Researcher: The target is a tail fiber domain-containing protein from Zooshikellaceae: MTQIKYGRTTLKNLIATVILSSISTLSHAYSHESCKHLTGNEYSECRAKPNFMRFSDAELKTKATRIDNALEKISKLNGVSFEWKNTSAKKKDIGVIAQNVEEVFPELVHSLTVTDPNRVESTFKKVNYAGLVSVLIEAVKELKTENAKLRQQLGL

The starting minibinder is: QKTYVDIEQDEDNPDNYEARVYLVDDDADDPYDDDNREQVKVFRIIKTKARIFAVNVDEDGKPSVGPLIKIMPNDGGTYGDALLAVLQYLQ

In silico complex, binder last:
Amino acid sequence: MTQIKYGRTTLKNLIATVILSSISTLSHAYSHESCKHLTGNEYSECRAKPNFMRFSDAELKTKATRIDNALEKISKLNGVSFEWKNTSAKKKDIGVIAQNVEEVFPELVHSLTVTDPNRVESTFKKVNYAGLVSVLIEAVKELKTENAKLRQQLGL
Amino acid sequence: QKTYVDIEQDEDNPDNYEARVYLVDDDADDPYDDDNREQVKVFRIIKTKARIFAVNVDEDGKPSVGPLIKIMPNDGGTYGDALLAVLQYLQ
């Protein structure tokens, strides 16, 4: 008659502990300082974040020149709101269209080809968004210069 | 070099996929010929009720112990969710 009552709370705690322990174990092999204080799903989500720090030392670069006409060039790009196709969530996002970037900054665009399970080939483009930040830096400086010219012309 | 990705569906669990990433020389005659490509990554897309995971695989083709590559919500996804996981991993 007395069933081994594991206790609904005890079973739930055991399941949660197993899940958290498994995630934590996987994360310990690849820890990041900003993530070390987190556990469970929070740790896993923190570790899955992309690392946007990139090597940029002058010793790794040659023939560096300032981007010219950055404001004109960036004005040919469009920031868009969009939904991802063919996903269950119809997830919304913001960004740029890679083909639009390629027309202006081909060096910021790379392609890859995916073959699906039915052997149908599709080619997709990706954008180096960090490179666009460099263009925006110069575009903002050009805007600042144009603003100063306009203020001077107006006696301000 | 160009990047090619083959996504195959798991025979035992049709909600799961395996992605193989290849580097292929720009002038290769047939990018799908094993002599013309180098496999540089294999990972699996695994769906659970709550999440879609991209994980590394070991030499036996099983999910390996180690960091998860990518986590996304599973909102009842299909191949489109698997494709998005692959593309976001390869960014």

Modeller: Every structure and binding outcome here is computed rather than measured.

Researcher: What do Y4P, G66D, P67H and L68A do to the binder?

Modeller: Predicted binding is reduced, with no reliable placement on the target. Binder Tyr4 originally rests against target Thr113, and proline, lacking a backbone NH, may distort its strand. The other positions make little or no contact.

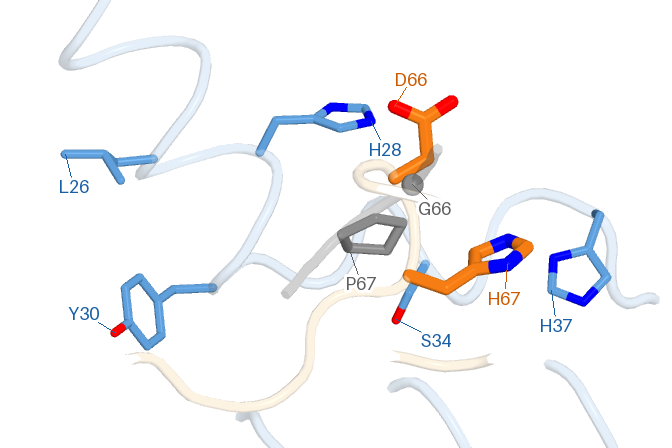
P67H and G66D are shown with target His28, Tyr30 and His37, with old side chains gray, new ones orange and target residues blue. Each close-up shows one of several predicted models, with close polar atoms joined by dashes; only those that persist from model to model count as bonds in the text.

Researcher: And P67S with L87A?

Modeller: This variant underperforms in silico and has no clear pose. Binder Pro67 has no steady contact, but Leu87 reaches from the helix to target Leu112 and Phe124. Alanine probably leaves that hydrophobic patch underfilled.

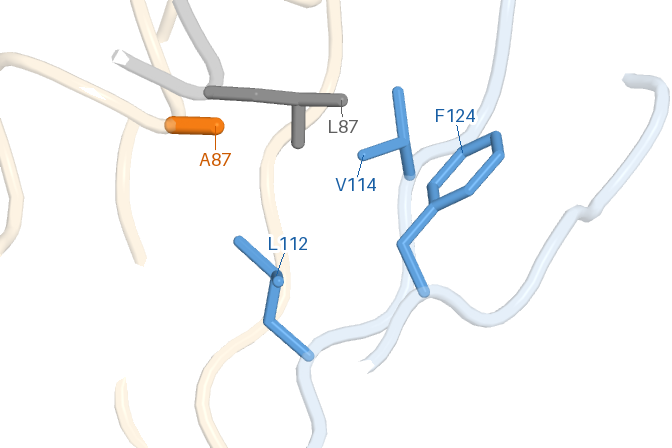
L87A is overlaid on the earlier pose near target Leu112, Val114 and Phe124.

Researcher: What about V65L and L83M?

Modeller: They are predicted to diminish binding, leaving the docking uncertain. Binder Val65 makes no consistent contact, while helical Leu83 nestles against target Val114 and Phe124. Flexible methionine may fit there less snugly than branched leucine.

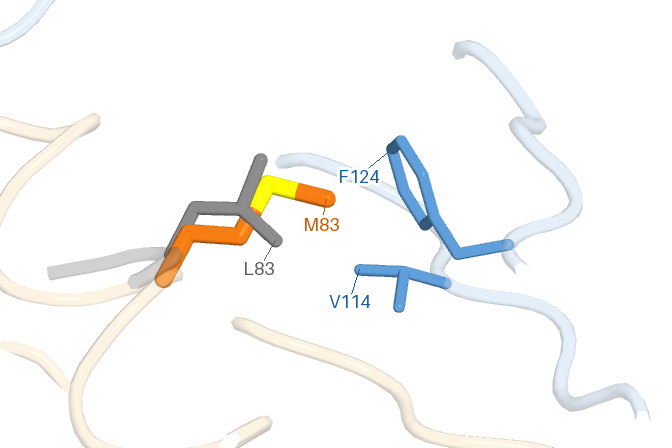
L83M is superimposed on the earlier pose beside target Val114 and Phe124.

Researcher: Suppose D81N comes with L83H.

Modeller: The predicted effect is negative, and no dependable pose emerges. Binder Asp81 hydrogen-bonds to target Ser88, and neutral asparagine could be a weaker acceptor. Histidine also brings polarity to the greasy site Leu83 occupies.

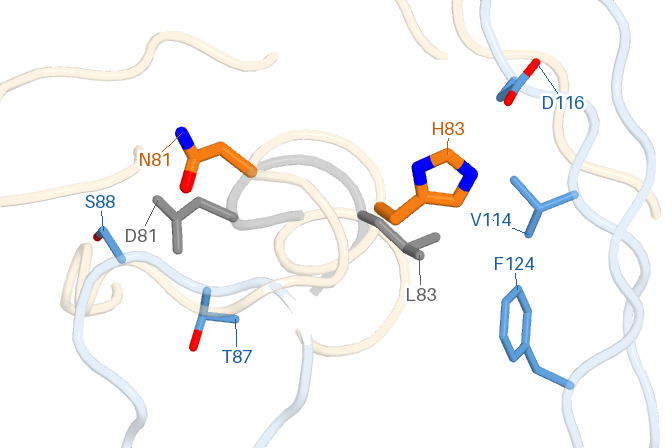
L83H and D81N appear on the earlier pose with target Ser88, Val114 and Phe124.

Researcher: How do I7T, G66R, L68I and L84R fare?

Modeller: They are predicted to be damaging, with the placement unresolved. Binder Ile7 touches target Val114 and shares backbone hydrogen bonding with Thr115, while binder Leu84 leans on target Trp84 and Thr87. Threonine and arginine plausibly weaken the nonpolar contacts.

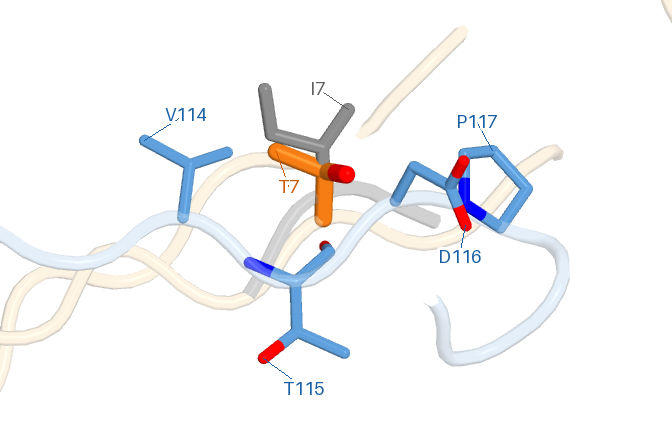
I7T is overlaid on the earlier pose near target Val114 and Thr115.

Researcher: What if Y4F and Y32F remove those hydroxyls?

Modeller: Predicted binding is reduced, without a trustworthy pose. In the working design, Tyr32 hydrogen-bonds from a loop to target Thr115 and Glu121, which phenylalanine's ring cannot do. That is a likely cause, though Y4F may contribute.

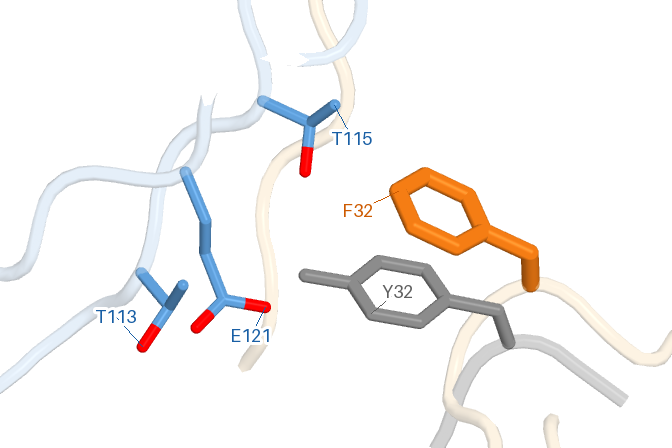
Y32F appears on the earlier pose beside target Thr115 and Glu121.

Researcher: Next, V5W, L68W, I71S and Q91S?

Modeller: The variant underperforms badly in silico and finds no convincing position. Binder Val5 pairs its backbone with target Thr113 and Thr115 and touches Val114, so bulky tryptophan could disrupt the strand pairing. Serine also shortens binder Ile71, which meets target Ser44.

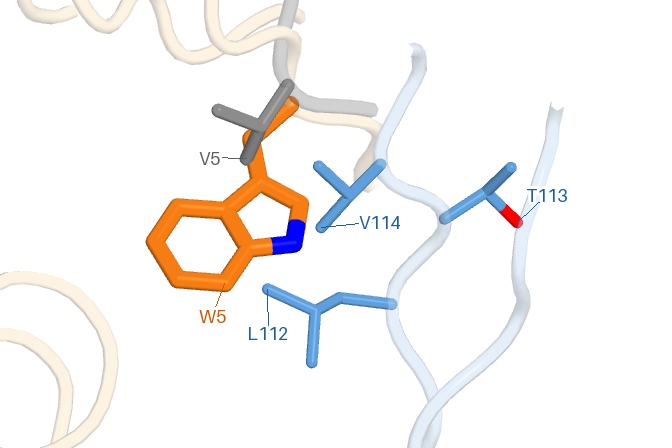
V5W is superimposed on the earlier pose with target Leu112, Thr113 and Val114.

Researcher: And G76S with D81T?

Modeller: These are predicted to diminish binding, and the pose is doubtful. Binder Gly76 only grazes target Ser88, whereas Asp81 hydrogen-bonds to it. Threonine, like asparagine, lacks the carboxylate that may suit this target loop.

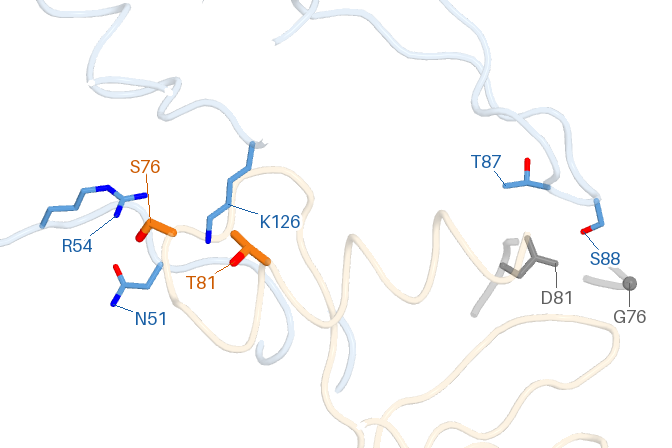
D81T and G76S are overlaid on the earlier pose near target Thr87 and Ser88.

Researcher: What happens with R51P and L84V?

Modeller: The predicted effect is negative, with no settled docking. Binder Arg51 merely brushes target Asn41, but proline could disturb its strand. Valine stays hydrophobic yet may be too short to reach target Trp84 as leucine does.

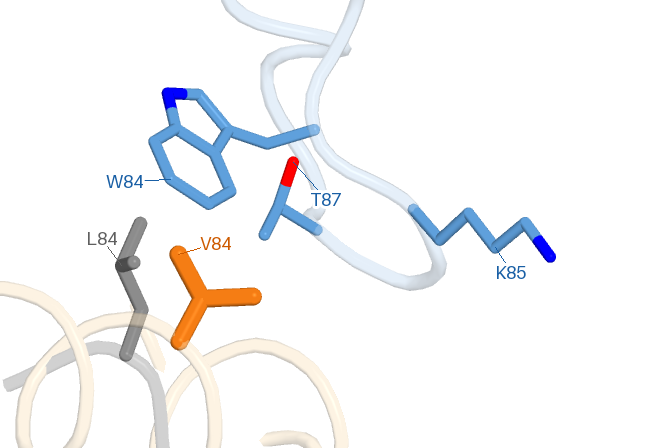
L84V appears on the earlier pose beside target Trp84 and Thr87.

Researcher: How about Y17M and L84Q?

Modeller: Predicted binding is reduced and the placement is unreliable. Methionine removes the ring that binder Tyr17 sets against target Pro117. Glutamine offers target Trp84 a polar amide, probably a poorer partner than leucine.

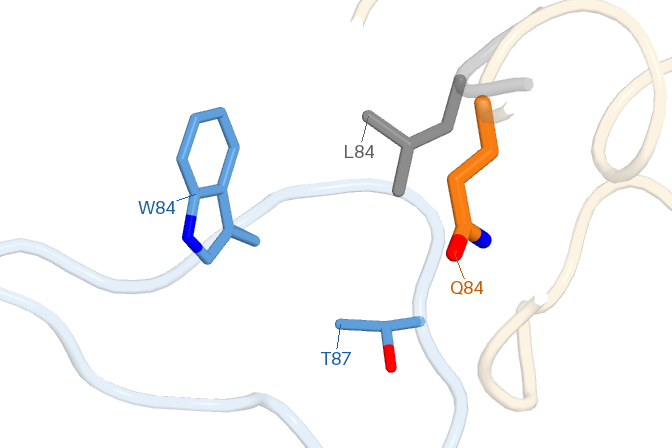
L84Q is shown with target Trp84 and Thr87.

Researcher: Then Y4L with L90Q?

Modeller: The pair underperforms in silico, lacking a credible pose. Leucine replaces the binder ring next to target Thr113. Binder Leu90 bonds to target Lys126 through its backbone, which glutamine retains, so that contact does not explain the result.

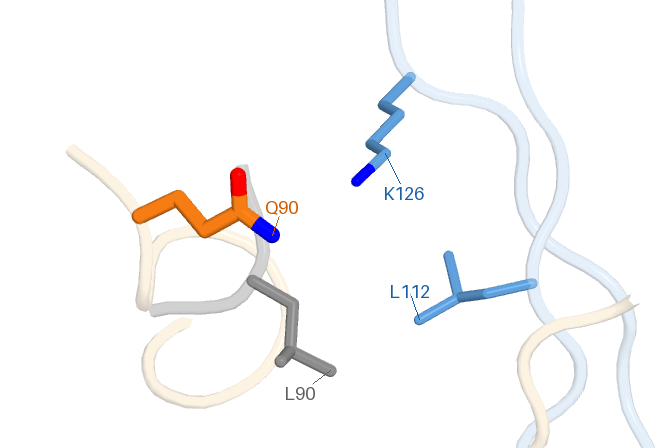
L90Q is superimposed on the earlier pose near target Leu112 and Lys126.

Researcher: What follows from T3I, Y32D, D75Q and L87F?

Modeller: They are predicted to be damaging, with no firm pose, so the starting sequence remains the working design. Binder Thr3 adjoins target Leu112 and Thr113, and binder Asp75 meets target Ser88 and Ala89. Aspartate at binder position 32 may repel target Glu121, while phenylalanine may crowd the site Leu87 fills.

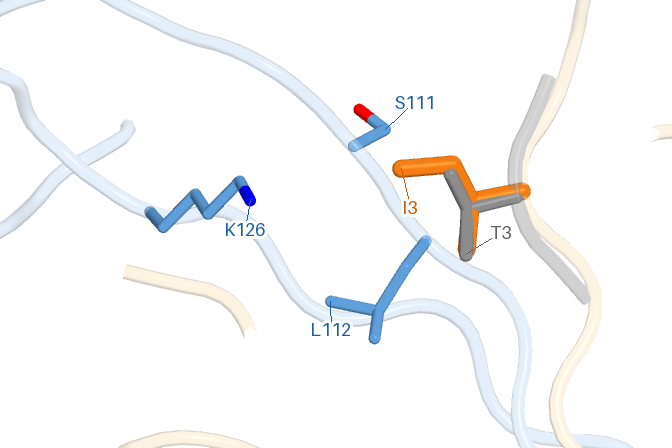
T3I is overlaid on the earlier pose with target Ser111, Leu112 and Lys126.

Researcher: And Y4H with N56D?

Modeller: Predicted binding is improved, and both changes enter the working design. His4 keeps tyrosine's contact with target Thr113, and position 56 has no steady partner before or after. Binder Val5 gains target Leu112, and binder Asp81 gains target Thr87. Meanwhile, binder Tyr32, Asp75 and Leu87 lose packing with target Glu121, Ser88 and Leu112, respectively. These exchanges do not clearly explain the gain.

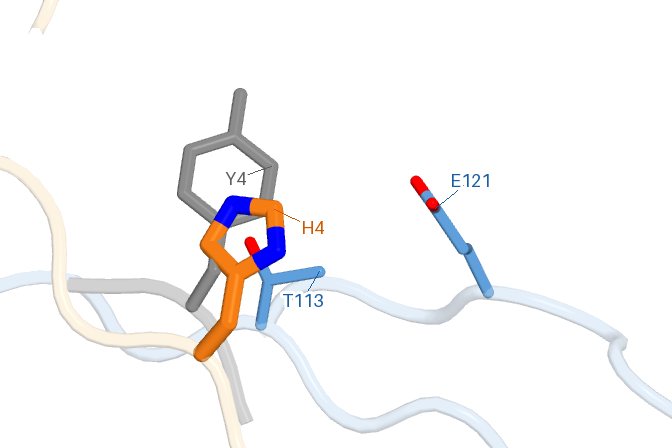
Y4H is shown beside target Thr113 and Glu121.

Researcher: What do V5L, D75E, D81G and L83A do?

Modeller: The predicted effect is strongly negative, leaving no dependable pose. Leucine enlarges binder Val5 beside target Leu112 and Val114. Glycine removes the side chain bonding to target Ser88, and alanine shortens the one meeting target Val114 and Phe124. Binder Asp75 makes only glancing contact, so the other changes seem likelier causes.

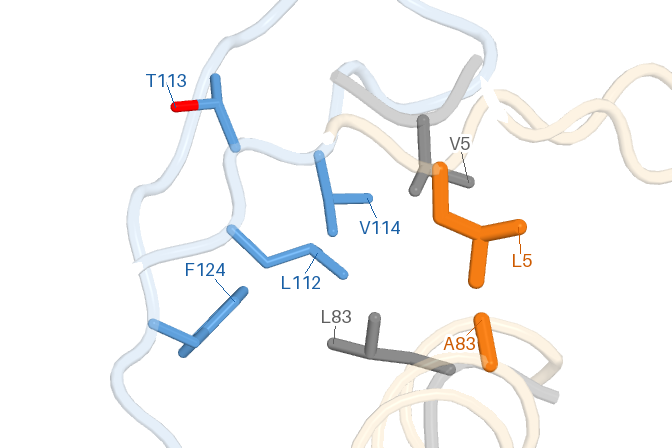
V5L and L83A appear on the earlier pose with target Leu112, Val114 and Phe124.

Researcher: How do K41F and Y89F compare?

Modeller: They are predicted to boost binding greatly, and both join the working design. Neither position has a steady target contact before or after, but the pose shifts. Binder Gln9, Gly76 and Leu87 pick up target Pro117, Ser88 and Leu112, respectively, while the recent Val5 and Asp81 gains disappear. The benefit may be indirect and cannot be assigned to either phenylalanine.

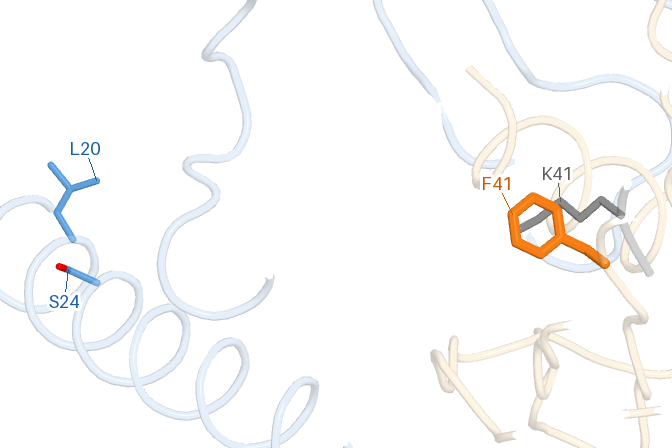
K41F is shown with target Leu20 and Ser24.

Researcher: What about Q1D, V40I, I46T and F53Y?

Modeller: This variant outperforms the working design in silico, so its changes are kept. Where binder Val40 had no steady contact, Ile40 lies against target Tyr43 and hydrogen-bonds through its backbone to Ser44. Its extra carbon may help it reach that helix, though the change is not isolated. The other changed positions still lack consistent contacts, and binder Gly76 loses its bond to target Ser88.

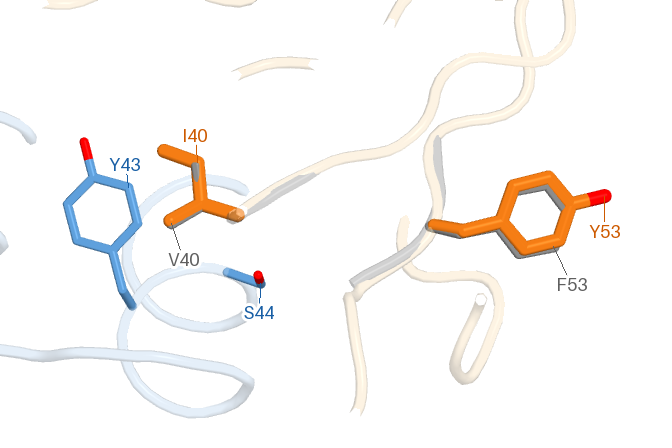
V40I and F53Y appear with target Tyr43 and Ser44, the old binder overlaid on the new pose.

Researcher: Which design is best overall?

Modeller: That last variant, carrying Q1D, Y4H, V40I, K41F, I46T, F53Y, N56D and Y89F, has far better predicted binding than the start and a confidently modelled interface: DKTHVDIEQDEDNPDNYEARVYLVDDDADDPYDDDNREQIFVFRITKTKARIYAVDVDEDGKPSVGPLIKIMPNDGGTYGDALLAVLQFLQ

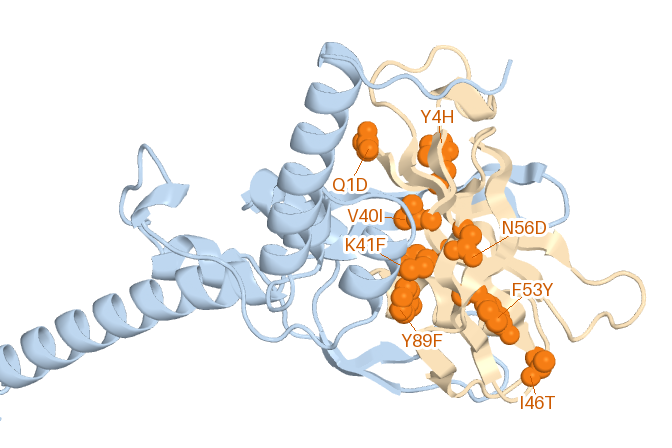
The final complex shows the target in pale blue, the binder in pale orange and changed side chains as orange spheres.

Researcher: What does this target want from a binder?

Modeller: The predictions favor a binder strand whose Thr3, Val5 and Ile7 pair with the target backbone at Thr113 and Thr115, with His4 alongside. They favor leucines at binder positions 83, 84 and 87, covering target Val114, Phe124, Trp84 and Leu112. Binder Tyr17 and Tyr79 flank target Pro117, binder Tyr32 hydrogen-bonds to target Thr115 and Glu121, and binder Asp81 to target Ser88.

In the final model, hydrophobic binder Ile40, Phe41 and Phe89 also cover the target helix at Tyr43, Ser44, Arg47 and Ala48, with binder Asp56 bonding to target Asn41.

Since changes always come in groups, individual lessons are inferences. Still, the predictions argue against enlarging binder Val5, putting proline in the pairing strand, resizing or adding polarity to those leucines, and removing Tyr32's hydroxyl or Asp81's carboxylate.